Biochemist: How does an antibody grip a site made mostly of loops, where exposed backbone and charged groups lie among greasy side chains? Our target is a DUF7053 domain-containing protein from Hypocreomycetidae.

Its sequence is: MSMFNTTAELQHKTPIPAGIPPSRGIELLRNHEFFIQCDPHMIKYELTATSSPEPTIPEERQQVATAPPKCYHVTDKVHALPAGLWDSDIKSTYEFIDIEKGVFVRIRSPMSTTMETIWQIQEAEDGSYELVEDIVIKCSRLLVGVVKNTCEAGWQGIHEKMVAKLQEA

The starting antibody Fv, numbered sequentially along each chain, is: VH: EVQLQQSGAELVKPGASVKLSCTASGFTSTDYEEHWVKQRPEQGLEWIGRIYLEDGGIKYDPKFQGKATITADTSSNTAYLQLSSLTSEDTAVYYCARYADDIYWGQGTTLTVSS VL: DIVLTQSQKFMSTSVGDRVSVTCKASQNVNSFVAWYQQKPGQSPKALIYSTSIRSSGVPDRFTGSGSGTDFTLTISNVQSEDLAEYFCQQLYGTPLTFGGGTKLEIK

The predicted pose of the binder on its target:
Amino acid sequence: MSMFNTTAELQHKTPIPAGIPPSRGIELLRNHEFFIQCDPHMIKYELTATSSPEPTIPEERQQVATAPPKCYHVTDKVHALPAGLWDSDIKSTYEFIDIEKGVFVRIRSPMSTTMETIWQIQEAEDGSYELVEDIVIKCSRLLVGVVKNTCEAGWQGIHEKMVAKLQEA
Amino acid sequence: EVQLQQSGAELVKPGASVKLSCTASGFTSTDYEEHWVKQRPEQGLEWIGRIYLEDGGIKYDPKFQGKATITADTSSNTAYLQLSSLTSEDTAVYYCARYADDIYWGQGTTLTVSS
Amino acid sequence: DIVLTQSQKFMSTSVGDRVSVTCKASQNVNSFVAWYQQKPGQSPKALIYSTSIRSSGVPDRFTGSGSGTDFTLTISNVQSEDLAEYFCQQLYGTPLTFGGGTKLEIK
Repeated sequence: MSMFNTTAELQHKTPIPAGIPPSRGIELLRNHEFFIQCDPHMIKYELTATSSPEPTIPEERQQVATAPPKCYHVTDKVHALPAGLWDSDIKSTYEFIDIEKGVFVRIRSPMSTTMETIWQIQEAEDGSYELVEDIVIKCSRLLVGVVKNTCEAGWQGIHEKMVAKLQEA
Repeated sequence: EVQLQQSGAELVKPGASVKLSCTASGFTSTDYEEHWVKQRPEQGLEWIGRIYLEDGGIKYDPKFQGKATITADTSSNTAYLQLSSLTSEDTAVYYCARYADDIYWGQGTTLTVSS
Repeated sequence: DIVLTQSQKFMSTSVGDRVSVTCKASQNVNSFVAWYQQKPGQSPKALIYSTSIRSSGVPDRFTGSGSGTDFTLTISNVQSEDLAEYFCQQLYGTPLTFGGGTKLEIK
């Protein structure tokens, strides 16, 4: 990997309505295909062979895999990037690793961009539950502002889709 | 250390073709773009196009379509700019640039088109 | 094509001064502007990208600012080695056009 990549960290939280057991949230987060479909820019996806070497969770994230990894090729259409870099369909590899309270996902994208996110159902101090995503972005300093802005523009819509799914009977 | 080394100066006749090269060192991946830029004293800097080294995807400024052909050989970490049907308007310095964690420029190649 | 206009072709300043080089885009380019320094007989060198992020090794007396259509490269405490031509480039839409350049002279 390039020694020139920079790192950015983001966190987003969304309250889960009362009456929804946290186990339903965890099951939803482990539904990899639903997760992929939450991306409004997604054109298509397909399950692929597990990456080689087998994906692992970075030790510093302090999470333990509960199932073997699953990998997908995902195609997105993205319009808000430096032209000529991401002016066409973007092909990424999604690496999913289920964890005790949700899922770890690593997205590998062009220009040596990776996004490593822990999605969890956590208990808040007041006893309610929250959907929490903890994101680590590694990418070129040319792209970090765009990638962060894209995450900040889109996260609420994604969380709303997940909460709406949890509220279905 | 990152470096882009371009091929030497070229003196060519009108109507001929030329192929300029740009070899990268100090990069560990081909997951980056290689750009080409033309510079003439009174015309400033003109973006010609780019190639994404990983998949060979190319984009050109329409003004250079048919004039310029950008290619790459990832095994040698080298990008190429071929210019065809040369005229005096093609006399310029041509730069390669690589968009990685930063923007790196080659030293330039002077092309002179003269009868 | 997106046109970048650097309205001043030439600027004169003195060592120690503060100078600003402007760049105006014909349409909104978000924050996707880079600045380059080109000294006589040399290739361009990147100074600033994404409007305000300095390239590696660039002194902090070089700063970038702006958004949308109006962008500025500011050189504080100008040094004699800053004698160069300065170009902006937009990275928002192909073709990735450059400004016409601003030549900075040191008195």

Structural biologist: Every structure and binding outcome we discuss is computed, not measured.

Biochemist: The first step takes heavy-chain Ala100 to Tyr, in CDR-H3. What happens?

Structural biologist: The modelled interface deteriorates. Alanine's backbone hydrogen-bonds to target Ser140, but the tyrosine variant has no reliable pose, so the cause is unclear. The starting design remains the parent sequence, on which the next step builds.

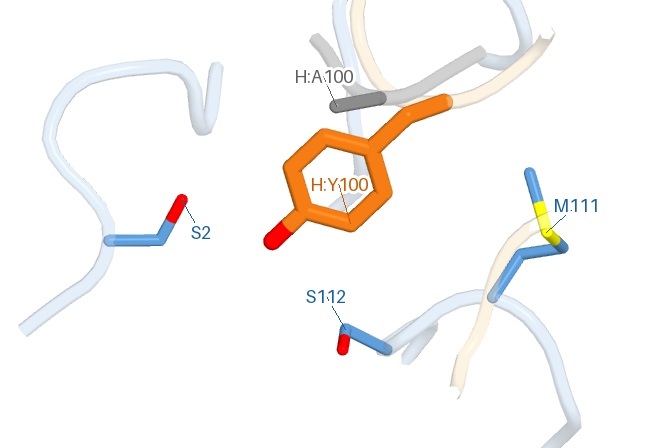
Heavy-chain Ala100 to Tyr near target Ser2, Met111 and Ser112, with the old side chain gray, the new one orange and target residues blue. These views use one predicted model apiece and draw its polar contacts as dashes; some don't hold up in repeat predictions, and the text doesn't count them.

Biochemist: What about that mutation with light-chain Phe32 to Val in CDR-L1 and Tyr92 to Asp in CDR-L3?

Structural biologist: A large predicted gain, and all three enter the parent sequence. Heavy-chain Tyr100 keeps the Ser140 bond and rests against target Met3. Light-chain Val32 trades target Leu81 for Pro82 while retaining Val146. Light-chain Asp92 makes a backbone-to-backbone hydrogen bond with target Gly84, whose loop the tyrosine only grazed. Heavy-chain Arg50 also gains a salt bridge to target Asp87, though some other contacts go. Smaller light-chain residues may let that loop settle, but no single mutation can take the credit.

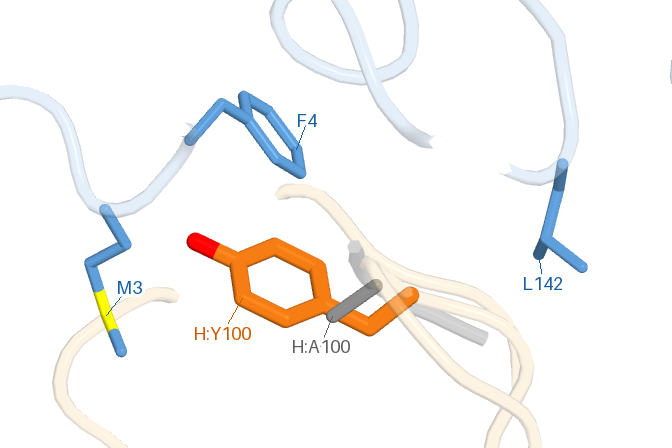
Heavy-chain Ala100 to Tyr beside target Met3, Phe4 and Leu142.

Biochemist: And light-chain Thr94 to His, in CDR-L3?

Structural biologist: It comes out behind in the prediction. Threonine touches target Gly84, while histidine contacts both Ala83 and Gly84 and bonds to their backbone. However, heavy-chain Arg50 and Asp101 lose hydrogen bonds to the backbone of target Leu85 and Arg141, respectively, which may outweigh the new ones.

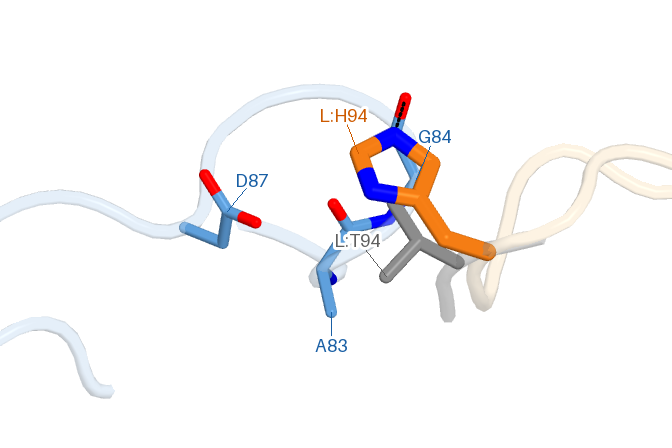
Light-chain Thr94 to His beside target Ala83, Gly84 and Asp87.

Biochemist: Next come heavy-chain Tyr52 to Met in CDR-H2 and Tyr100 to Ile, with light-chain Ser50 to Gly in CDR-L2.

Structural biologist: That is computed to be strongly unfavorable. In the parent sequence, Tyr52 lies against target Trp86 and Met111 and bonds to the latter's backbone, Tyr100 meets target Met3, and Ser50 hardly engages. Losing the aromatic rings may matter, but the variant cannot be placed reliably.

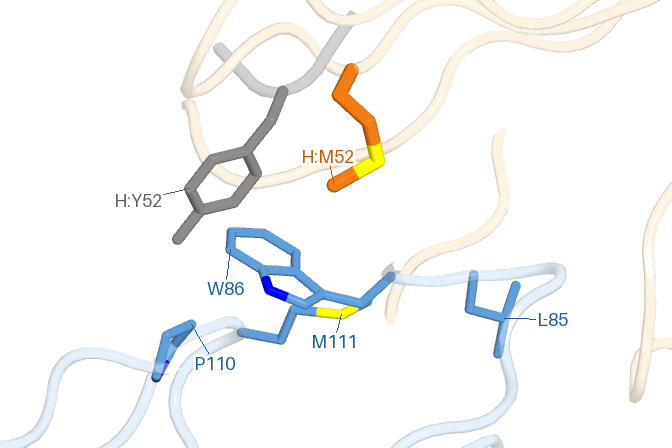
Heavy-chain Tyr52 to Met near target Leu85, Trp86, Pro110 and Met111.

Biochemist: How do heavy-chain Glu33 to Phe in CDR-H1 and Asp101 to His in CDR-H3 fare?

Structural biologist: They bring a large predicted loss. Glu33 sits against target Leu85 and Met111, while Asp101 touches target Phe4 and bonds to the backbone of Arg141. Rings may fit poorly in place of these acids, though there is no dependable pose to show it.

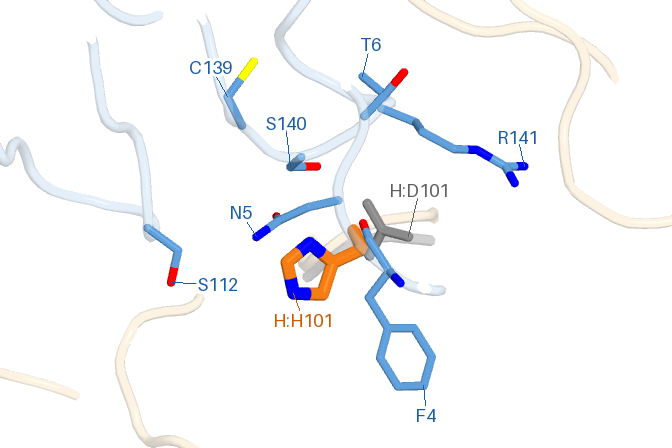
Heavy-chain Asp101 to His near target Phe4, Asn5, Ser140 and Arg141.

Biochemist: Suppose the light chain takes Ser50 to Asn and Ser56 to Asp in CDR-L2, plus Leu91 to Arg in CDR-L3?

Structural biologist: The modelled interface deteriorates sharply, leaving the docking uncertain. Both serines only brush the target around Arg141, whereas Leu91 nestles against target Leu85 and shares a backbone bond with Gly84. Putting a charge into that greasy contact is one plausible cause.

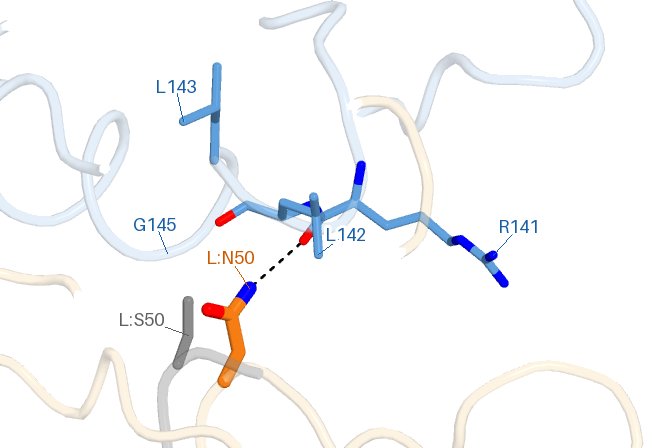
Light-chain Ser50 to Asn near target Arg141, Leu142 and Gly145.

Biochemist: What of heavy-chain Asp101 to Met, with light-chain Tyr49 to Phe in the framework and Ser50 to Ile?

Structural biologist: They come out far behind in the prediction, with no trustworthy pose. Asp101 bonds to the backbone of target Arg141, Tyr49 leans on target Arg141 and Leu142, and Ser50 lies nearby. Each mutation removes a polar group near that arginine, which may suit it poorly.

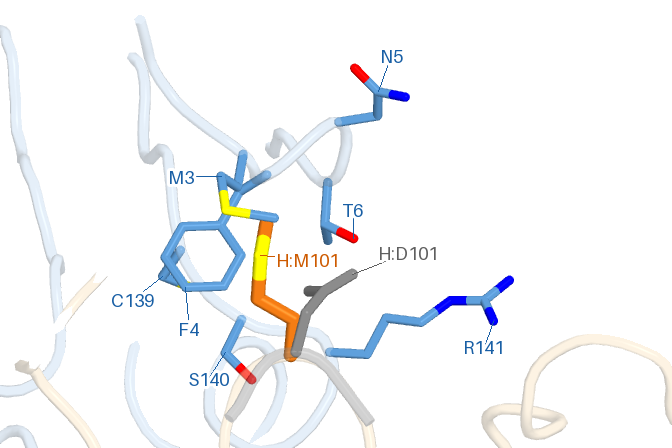
Heavy-chain Asp101 to Met, overlaid on the parent's pose, near target Phe4, Ser140 and Arg141.

Biochemist: And heavy-chain Glu33 to Gln?

Structural biologist: The modelled interface improves, and Gln33 joins the parent sequence. It retains the contact with target Met111 and hydrogen-bonds to the backbone of Leu85, which glutamate simply rested against. A neutral amide can donate to a backbone carbonyl and probably costs less to bury beside nonpolar groups. The gain comes despite heavy-chain Asp101 losing its bond to target Arg141.

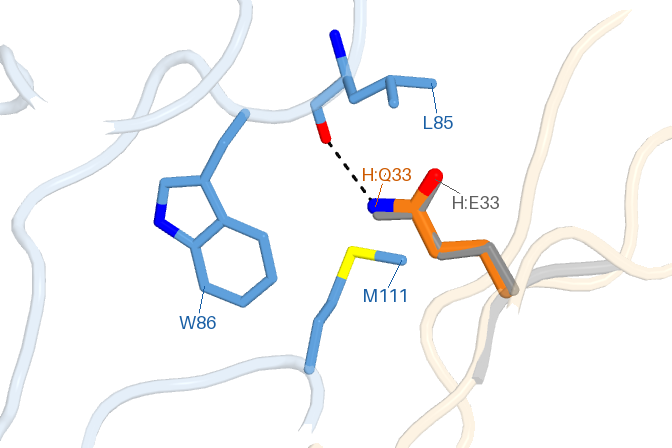
Heavy-chain Glu33 to Gln beside target Leu85, Trp86 and Met111.

Biochemist: What does heavy-chain Asp101 to Glu do?

Structural biologist: It is computed to be favorable and is carried forward. Aspartate now contacts only target Phe4. Glutamate keeps that contact, reaches the backbone of target Asn5 and forms a salt bridge with Arg141, while its own backbone bonds to target Ser140 and Arg141. The extra methylene seems to give the same charge a better reach.

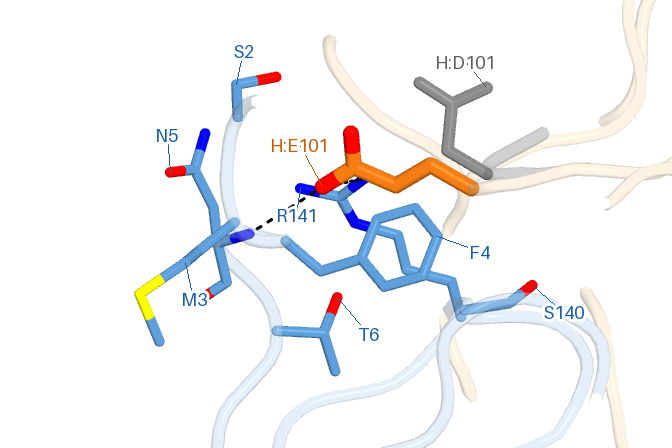
Heavy-chain Asp101 to Glu beside target Phe4, Asn5, Ser140 and Arg141.

Biochemist: How about light-chain Ile53 to Phe, in CDR-L2, with Asp92 to Tyr?

Structural biologist: A predicted loss. Phe53 extends isoleucine's contact with target Val144 to Gly145, and Tyr92 preserves the backbone bond with target Gly84. Elsewhere, heavy-chain Asp102 loses its salt bridge to target Arg141, perhaps costing more than the added packing supplies.

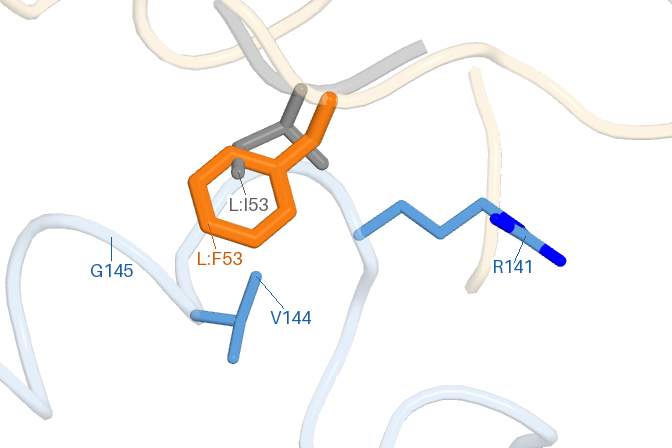
Light-chain Ile53 to Phe near target Arg141, Val144 and Gly145.

Biochemist: The next step pairs heavy-chain Asp31 to Asn, in CDR-H1, with light-chain Leu96 to Pro, in CDR-L3.

Structural biologist: The pair is computed to be highly unfavorable. Asp31 bonds to the backbone of target Met111 and Ser112 and to the serine's side chain, while Leu96 touches target Gly84. The amide might upset that network, or proline might distort its loop. Without a credible pose, neither can be singled out.

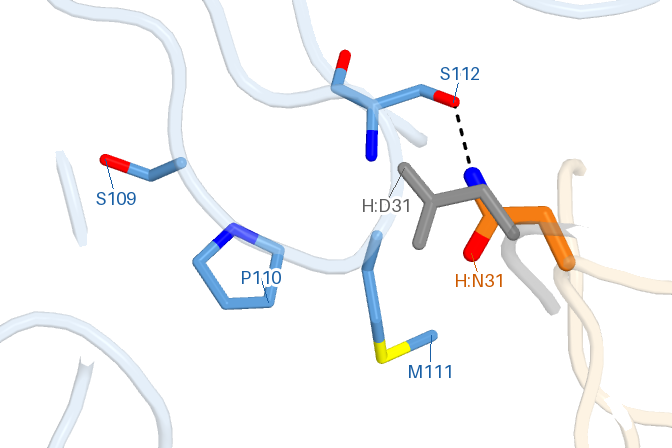
Heavy-chain Asp31 to Asn near target Pro110, Met111 and Ser112.

Biochemist: What follows from heavy-chain Tyr52 to Asn?

Structural biologist: The modelled interface deteriorates greatly. Tyrosine lies against target Trp86, and with asparagine no convincing arrangement emerges. A short amide probably cannot replace the ring's broad surface, a reading that also fits the earlier methionine variant.

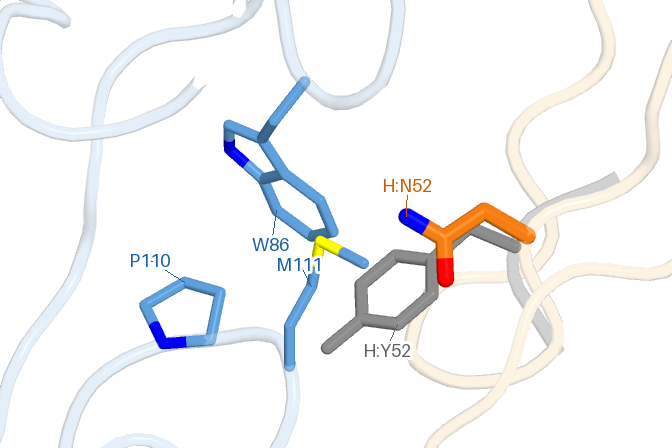
Heavy-chain Tyr52 to Asn near target Trp86, Pro110 and Met111.

Biochemist: And heavy-chain Asp102 to Tyr, in CDR-H3?

Structural biologist: That falls far behind in the prediction. Aspartate forms a salt bridge with target Arg141, which neutral tyrosine cannot do. The new contacts are uncertain, but the missing charge or added bulk could explain it.

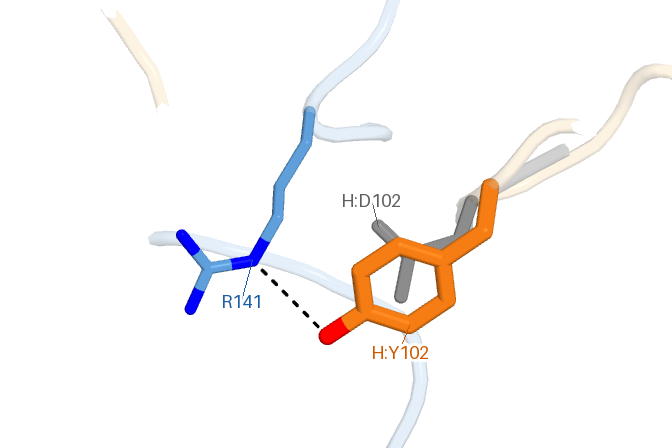
Heavy-chain Asp102 to Tyr near target Arg141.

Biochemist: What does light-chain Thr94 to His do in the current parent sequence?

Structural biologist: The prediction is essentially level, so threonine stays. Histidine only skims target Gly84, where threonine sits closely, and heavy-chain Arg50 loses contacts with target Gly84 and Leu85. The contrast with its earlier result suggests that the effect depends on the surrounding sequence.

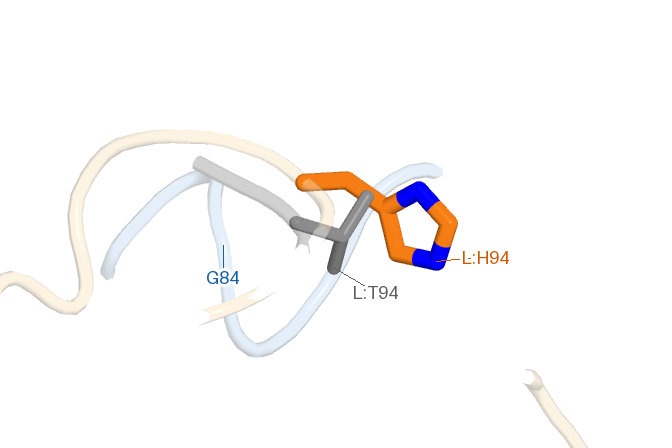
Light-chain Thr94 to His near target Gly84.

Biochemist: And heavy-chain Tyr99 to Trp, in CDR-H3, together with light-chain Thr94 to His?

Structural biologist: They come out ahead in the prediction, and both are kept. Trp99 contacts target Leu85 and Leu142, as tyrosine does, and His94 touches target Asp87 as well as Gly84. Light-chain Val32 gains target Leu85, and light-chain Asp92 adds a backbone bond to target Ala83, although heavy-chain Arg50 lets go of Gly84 and Leu85. Since histidine alone changes little, tryptophan appears important, perhaps covering the leucines better, though it may need histidine's help.

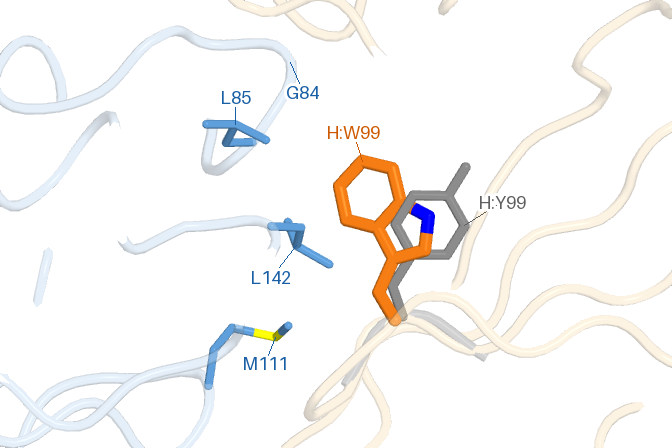
Heavy-chain Tyr99 to Trp near target Leu85, Met111 and Leu142.

Biochemist: What about heavy-chain Asp102 to Tyr with light-chain Ser50 to Ala?

Structural biologist: A large predicted loss, with no well-defined pose. Ser50 only grazes target Leu142, Gly145 and Val146, while Asp102 pairs with target Arg141. Replacing the aspartate is the likelier cause, given that mutation's result alone.

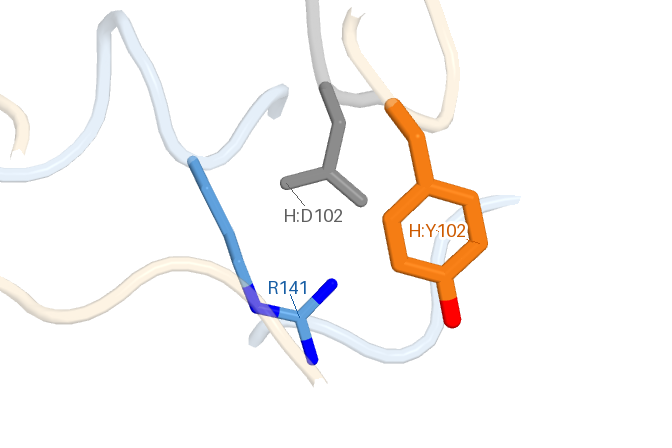
Heavy-chain Asp102 to Tyr, overlaid on the parent's pose, near target Arg141.

Biochemist: Which design is best overall?

Structural biologist: The one carrying heavy-chain Gln33, Trp99, Tyr100 and Glu101 with light-chain Val32, Asp92 and His94. It comes out far ahead of the start in the prediction, with a confidently modelled interface.

Its sequence is: VH: EVQLQQSGAELVKPGASVKLSCTASGFTSTDYQEHWVKQRPEQGLEWIGRIYLEDGGIKYDPKFQGKATITADTSSNTAYLQLSSLTSEDTAVYYCARWYEDIYWGQGTTLTVSS VL: DIVLTQSQKFMSTSVGDRVSVTCKASQNVNSVVAWYQQKPGQSPKALIYSTSIRSSGVPDRFTGSGSGTDFTLTISNVQSEDLAEYFCQQLDGHPLTFGGGTKLEIK

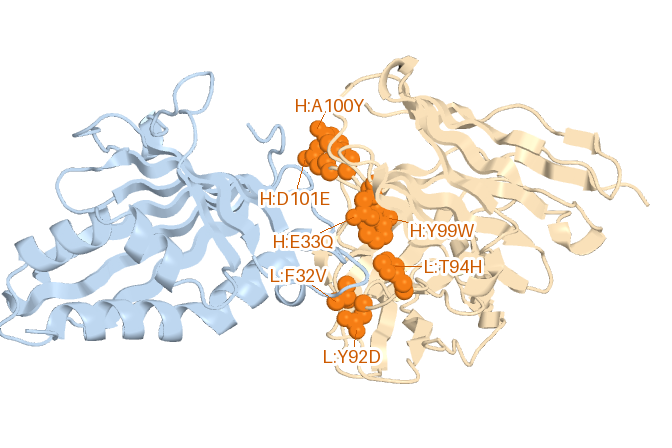
The final complex, with the target pale blue, the binder pale orange and side chains that differ from the start as orange spheres.

Biochemist: So what does this target want from a binder?

Structural biologist: The predictions favor acids near target Arg141. Heavy-chain Asp102 supplies the salt bridge in the final model, while neighboring Glu101 contributes backbone bonds and contact with target Phe4. They also favor aromatic rings at heavy-chain 52, against target Trp86 and Met111, and at heavy-chain 99, against target Leu85 and Leu142.

Exposed target backbone is met by heavy-chain Asp31, a neutral amide at heavy-chain 33 and the backbone of light-chain Asp92. Heavy-chain Arg50 and Lys59 pair with target Asp87, and the nonpolar light-chain Val32 and Leu91 lie against target Leu85.

The clearest things to avoid are trading the acid at heavy-chain 102 for a bulky neutral ring, or the ring at heavy-chain 52 for a small polar group. More tentatively, since those mutations come in groups, the predictions disfavor stripping polarity from around target Arg141 or placing a charge at light-chain 91.